# Mutating a minibinder against an ACT domain-containing protein

An aspartate sits in a loop just ahead of a helix, bringing a negative charge to a site otherwise made largely of uncharged residues. It belongs to the target, an ACT domain-containing protein from Methylococcales, and the sequence given here may be a single domain of that protein.

Target sequence: MRLPIIITASSNDHLLNNIMQFFLTQKVHISNVTLHTASDATATLLLSVHITDIQQLESLLEKALHLTGIINATRKK

Starting minibinder, 75 residues: SEEEAFERDLARLNRVIRERPLTMTGNLTPEKLREAFRRIREEGKSPEDLSLEELQERFADVFGEGFELRPAEEQ

Computed backbone of the complex, before any changes:
Amino acid sequence: MRLPIIITASSNDHLLNNIMQFFLTQKVHISNVTLHTASDATATLLLSVHITDIQQLESLLEKALHLTGIINATRKK
Amino acid sequence: SEEEAFERDLARLNRVIRERPLTMTGNLTPEKLREAFRRIREEGKSPEDLSLEELQERFADVFGEGFELRPAEEQ
Repeated sequence: MRLPIIITASSNDHLLNNIMQFFLTQKVHISNVTLHTASDATATLLLSVHITDIQQLESLLEKALHLTGIINATRKK
Repeated sequence: SEEEAFERDLARLNRVIRERPLTMTGNLTPEKLREAFRRIREEGKSPEDLSLEELQERFADVFGEGFELRPAEEQ
């Protein structure tokens, strides 16, 4: 199933690298990625994750919160 | 190596997107990013050398319909 999520992060020179590497490591496909950056050095990523069940999503979001620079990671309604 | 070039070009793209508020939308897979960066390198350039309009054009050729890169509206 494909579910939309929102990741809020502090903007840094490694943000895209860290996000891409994280999803590659988790072996999770992502699609429909939208990145918004703001003048206060924050970034918001809206993306769809391709997962098999909701427990996989909950584990993925919890792990994402441990990445450097990640402020929040939640499912988008 | 190709991995080192990819990491450098991705870091350069990170700096471009940090320089001002912007929106970037698309199916941003590592494979398509590598291809887009390779094409830019074949021109003798890097992501930092291109304007947002030029980046939009290059990335749209690789990512296809639905790719968008534009300045975000402030405040």

The binder's first strand pairs with the target strand spanning V33 to T37. Its first helix lies against the target's aspartate, D13, and nearby L16, while its second helix meets target M20.

Each candidate mutates the running best, which at first is the starting design. All structures and effects come from computation, and none has been measured experimentally.

## T to L at position 25, N to T at position 27

Predicted affinity decreases with T to L at position 25 and N to T at position 27. In the binder's strand, leucine still touches target T34 but cannot keep threonine's hydrogen bond to it. In the following loop, T27 rests against target S31 and N32 without asparagine's bond to the N32 backbone. Binder backbone bonds to target T37 also disappear. Lost hydrogen bonding is a plausible cause, though neither mutation can be singled out.

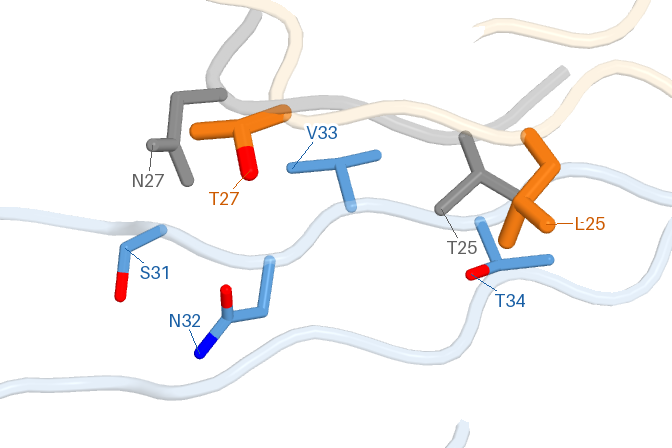
Binder T25 to L and N27 to T beside target S31 to T34, with old side chains gray, new ones orange and target residues blue. Throughout, dashed lines are the polar contacts of just the one model drawn; some don't hold up in repeat predictions, and the text doesn't count them.

## E to D at position 74

Changing E to D at position 74 leaves predicted affinity about the same. This loop glutamate only grazes target S39, so little seems at stake when the shorter aspartate makes no lasting contact. E74 stays.

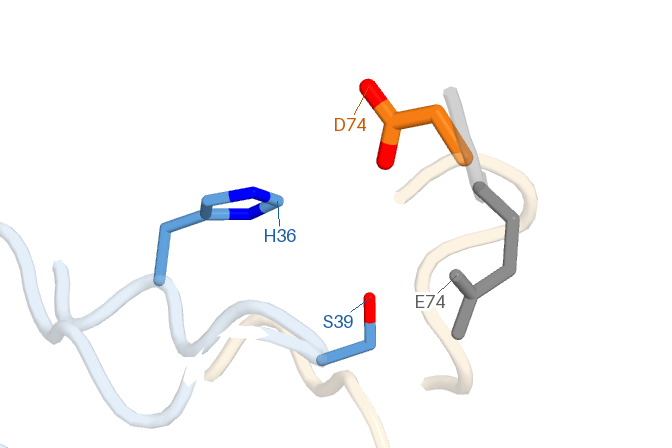
Binder E74 to D, with target H36 and S39.

## P to M at position 30, L to F at position 33

The predicted effect of P to M at position 30 with L to F at position 33 is positive. Both lie in the second helix, facing target M20. Methionine preserves proline's contact, and phenylalanine settles against a side chain that leucine scarcely reached. Larger nonpolar groups probably bury M20 better. The pair shares the credit and enters the running best.

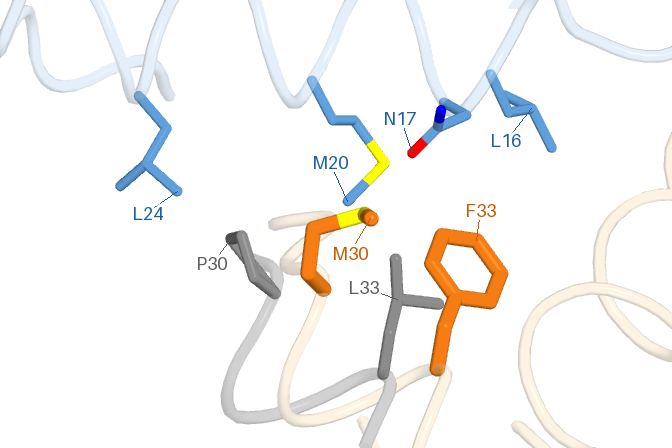
Binder P30 to M and L33 to F, with target L16, N17, M20 and L24.

## N to V at position 14, T to W at position 25

Combining N to V at position 14 with T to W at position 25 decreases predicted affinity sharply. Binder N14, in the first helix, hydrogen-bonds to the target backbone at D13 and L16, and binder T25 bonds to target T34. Valine has no polar side chain and tryptophan is far bulkier than threonine, but this candidate cannot be placed reliably on the target, so the cause remains uncertain. Both mutations are dropped.

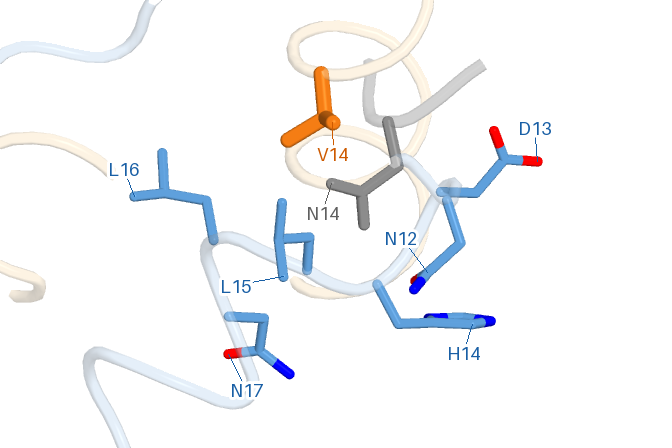
Binder N14 to V, with target N12 through N17.

## L to T at position 28

For L to T at position 28, the predicted effect is strongly negative. The loop leucine lies against target V33, whereas threonine only skims target M20, I30 and V33. A short, polar side chain apparently covers this hydrophobic patch poorly, and L28 is retained.

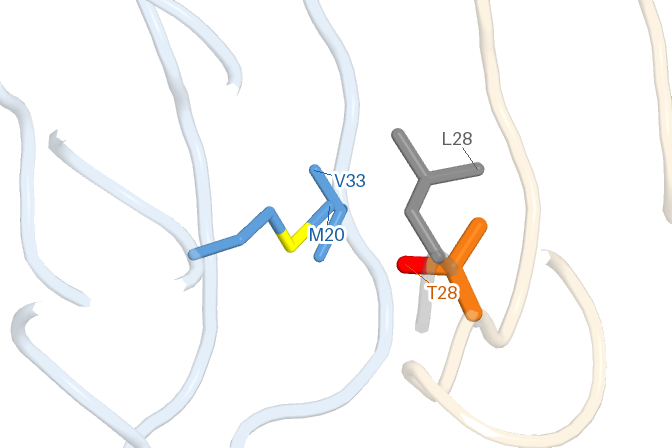
Binder L28 to T, with target M20 and V33.

## N to D at position 27

The mutation N to D at position 27 is essentially neutral for predicted affinity. Aspartate loses the hydrogen bond to the backbone of target N32 and makes only faint contact there and at S31. That bond therefore seems to contribute little. The running best keeps N27.

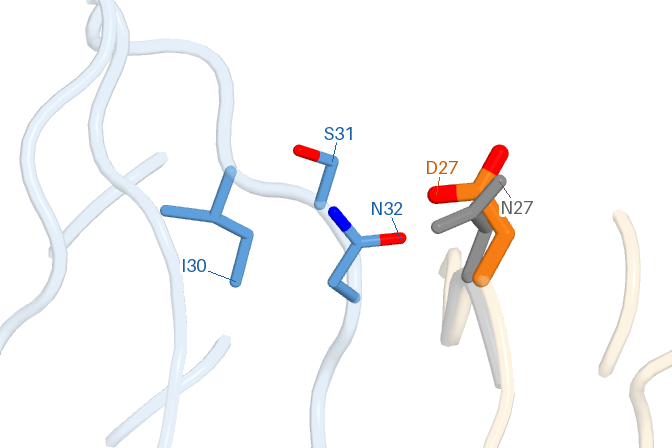
Binder N27 to D, with target I30, S31 and N32.

## N to K at position 14, M to I at position 30

A large decrease in predicted affinity follows N to K at position 14 with M to I at position 30. A long, charged side chain replaces the amide that bonds to the target backbone, and a branched one replaces the methionine against target M20. No dependable model of the complex emerges to show which matters, and neither is kept.

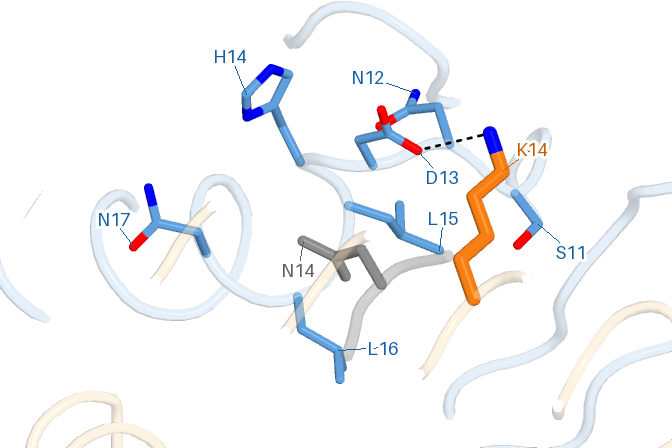
Binder N14 to K, with target S11 through N17.

## N to F at position 14

With N to F at position 14, predicted affinity increases. The hydrogen bonds to the backbone of target D13 and L16 are gone, but the ring still touches both residues and also reaches target S11, N12, L15, L35 and T37. Filling the space between the target's loop and strand appears to outweigh the lost bonds. Valine and lysine lack such a broad face, although each was tested only alongside another mutation. F14 is carried forward.

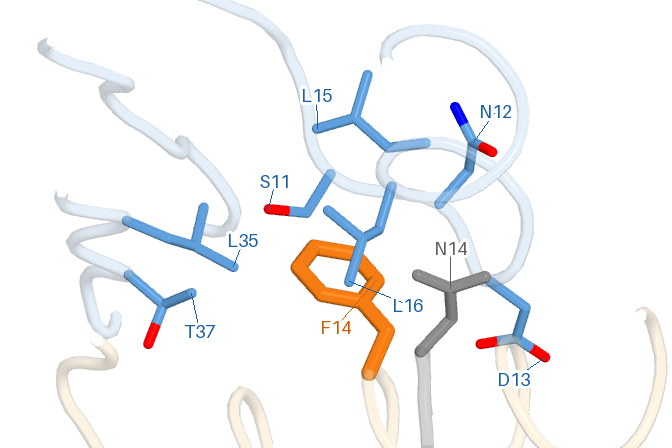
Binder N14 to F, with target S11, N12, D13, L15, L16, L35 and T37.

## R to A at position 15

Predicted affinity decreases steeply on changing R to A at position 15. In the running best, this first-helix arginine forms a salt bridge with target D13, which alanine hardly reaches. Losing the charge pair is the likely cause, and R15 stays.

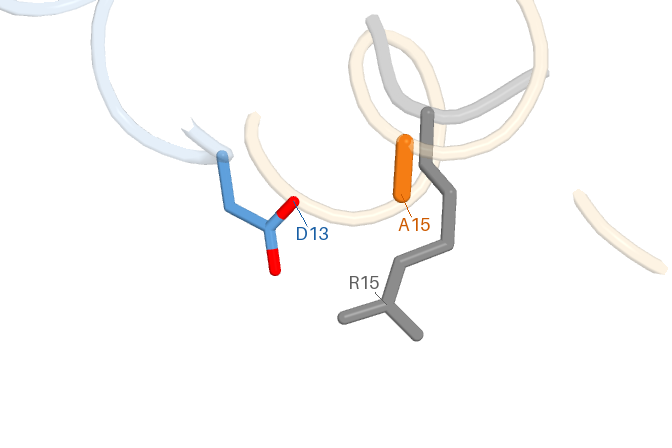
Binder R15 to A, with target D13.

## L to E at position 10, T to N at position 25

Together, L to E at position 10 and T to N at position 25 have a strongly negative predicted effect. The first-helix leucine lies against target L16 and N17. Glutamate gives up L16, instead touching target H14 and bonding to the N17 backbone, while binder F14 loses target S11 and T37. Because binder N25 preserves the bond to target T34, suspicion falls on the new charge beside a nonpolar surface, though it is not tested alone. The candidate is discarded.

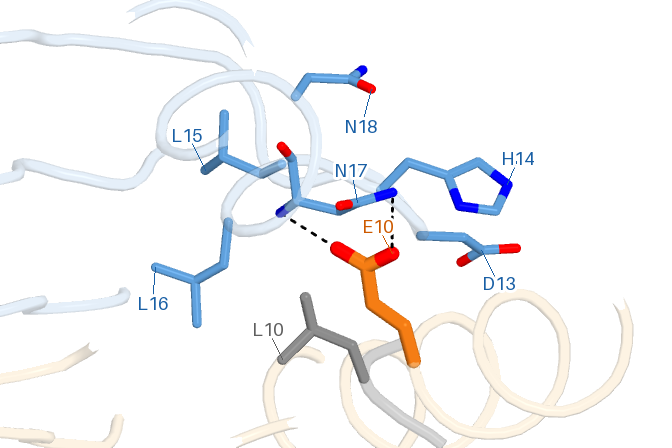
Binder L10 to E, with target D13 through N18.

## E to I at position 7, R to A at position 70

The candidate with E to I at position 7 and R to A at position 70 shows decreased predicted affinity and is set aside. In the first helix, old and new side chains alike only brush target N17. In the second strand, alanine loses a marginal contact with target H36. These small differences do not explain the result.

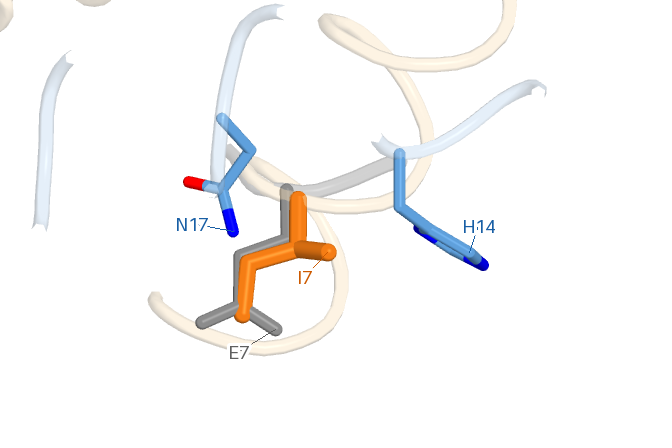
Binder E7 to I, with target H14 and N17.

## F to H at position 6, A to Y at position 11

Predicted affinity holds roughly steady with F to H at position 6 and A to Y at position 11, both in the first helix. Histidine loses a faint contact with target N17. Tyrosine keeps alanine's contact with target D13, adds a hydrogen bond to it and reaches target H14. The added contacts bring no net advantage in this pair, which is not adopted.

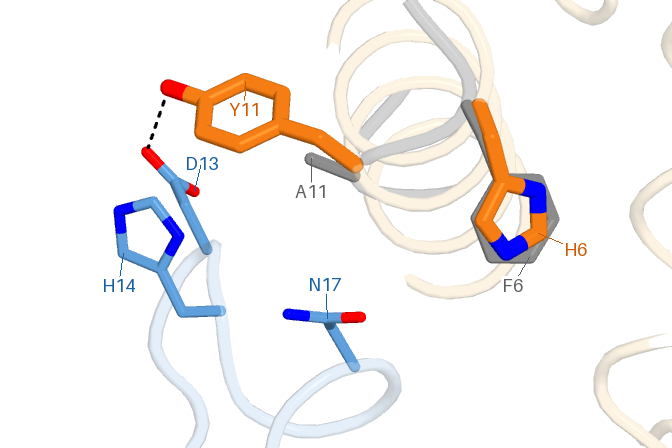
Binder F6 to H and A11 to Y, with target D13, H14 and N17.

## R to Y at position 18, A to N at position 72

Pairing R to Y at position 18 with A to N at position 72 increases predicted affinity. Late in the first helix, tyrosine trades a salt bridge with target D13 for a hydrogen bond, keeps contact with target S11 and T37, and adds N12. In the terminal loop, where alanine just grazed target T37, asparagine bonds to that residue's backbone and to target H36. Either mutation could supply the gain, and both are kept.

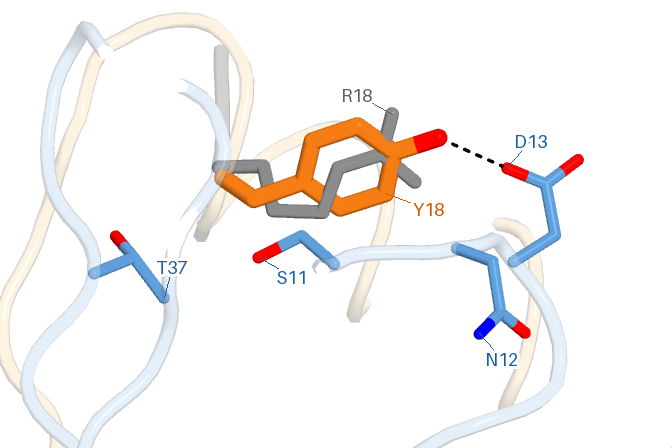
Binder R18 to Y, with target S11, N12, D13 and T37.

## P to G at position 21

Changing P to G at position 21 has a positive predicted effect. Proline, in the loop before the first strand, rests on target T37 and A38, while glycine makes no persistent contact. Nearby, binder I17 regains target L35, binder T23 recovers its bond to target H36, and binder Y18 reaches target A41 but loses its bond to D13. A more flexible turn may let the helix and strand seat better. G21 joins the running best.

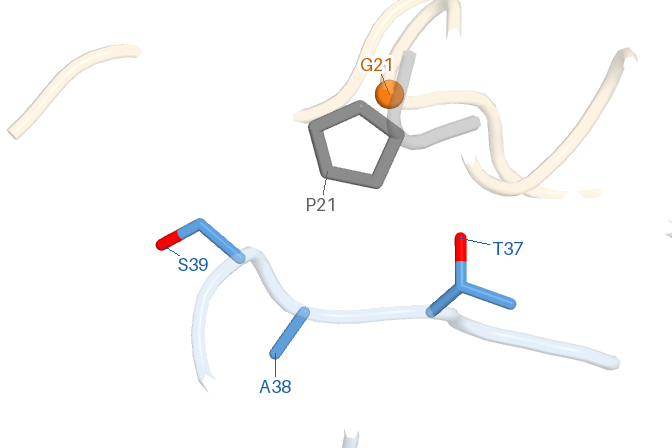
Binder P21 to G, with target T37, A38 and S39.

## T to L at position 29

The predicted effect is negative for T to L at position 29. Either loop residue makes only glancing contact with target M20, but binder F33 loses its contact with target L16. The cost may be indirect, perhaps through a shift of the second helix. T29 remains.

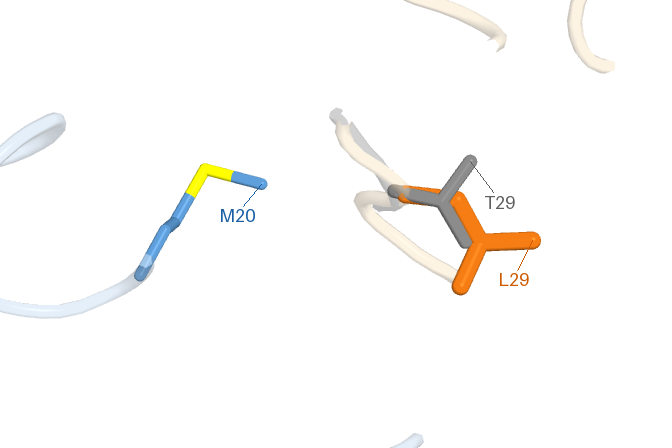
Binder T29 to L, with target M20.

## L to F at position 28

Little change in predicted affinity accompanies L to F at position 28. Phenylalanine keeps leucine's contacts with target M20 and V33 and extends to L16. Given the earlier threonine result, the patch seems to need a sizeable hydrophobic group, with leucine already sufficient. The running best is unchanged.

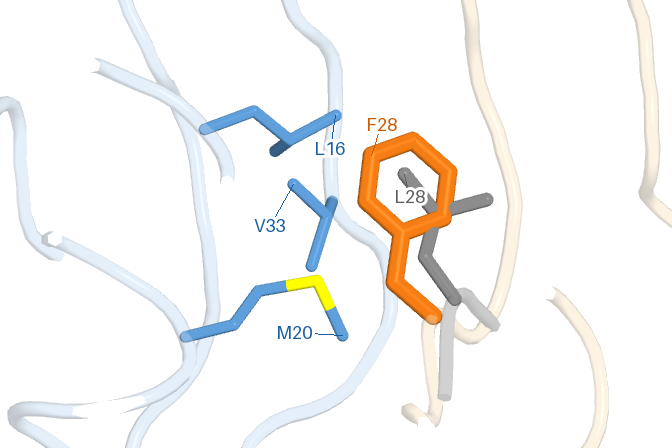
Binder L28 to F, with target L16, M20 and V33.

## L to Y at position 28, N to P at position 72

The combined predicted effect of L to Y at position 28 and N to P at position 72 is about neutral. Tyrosine covers target M20 and V33, adds L16 and bonds to the backbone of target L35. Proline forfeits asparagine's bonds to target H36 and T37. A gain may offset a loss, or both may be small, and neither mutation is retained.

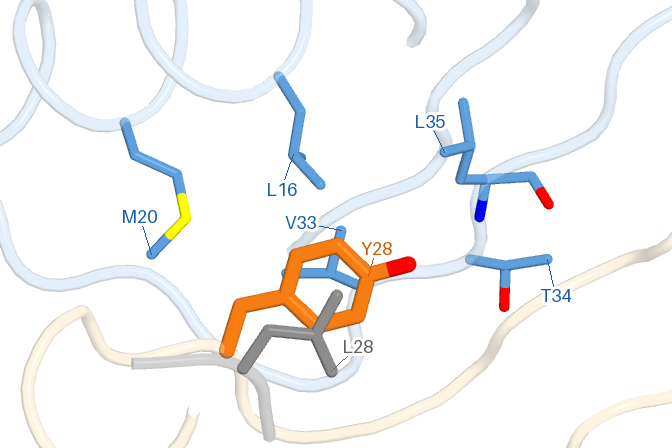
Binder L28 to Y, with target L16, M20, V33, T34 and L35.

## What this target wants from a binder

The best design overall carries F14, Y18, G21, M30, F33 and N72. Its predicted affinity is far higher than that of the starting design, and its interface is modelled with confidence.

Final sequence: SEEEAFERDLARLFRVIYERGLTMTGNLTMEKFREAFRRIREEGKSPEDLSLEELQERFADVFGEGFELRPNEEQ

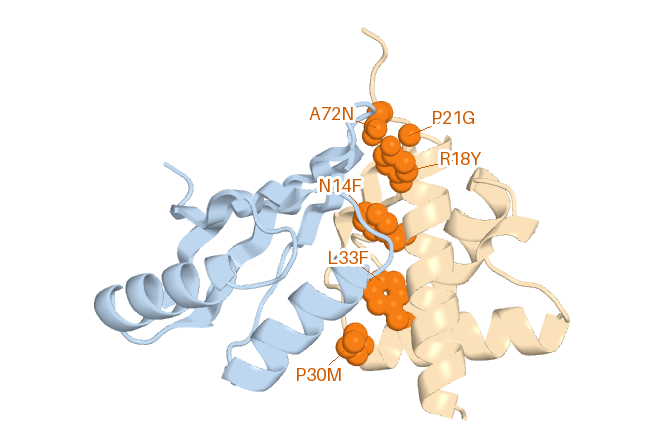
The final complex, with the target pale blue, the binder pale orange and side chains that differ from the start as orange spheres.

The predictions favor a binder strand that pairs with target V33 and L35 through the backbone of binder positions 26 and 24, with threonines at 23 and 25 bonding to target H36 and T34. In the turn leading into that strand, they prefer glycine to proline at 21.

On the first helix, they favor an aromatic ring at 14 between the target's loop and strand, a positive charge at 15 opposite target D13, and probably a nonpolar residue at 10 against target L16. Binder Y18 and N72 are supported as a pair. The target's hydrophobic patch around M20 and V33 is best served by leucine or an aromatic residue at binder position 28, together with large nonpolar side chains at 30 and 33.

The clearest things to avoid, according to the predictions, are a small polar residue at 28 and removal of the arginine at 15. Leucine at 29 is also unfavorable, while glutamate at 10, valine or lysine at 14, and bulky nonpolar residues at 25 are suspect on the evidence of paired mutations only.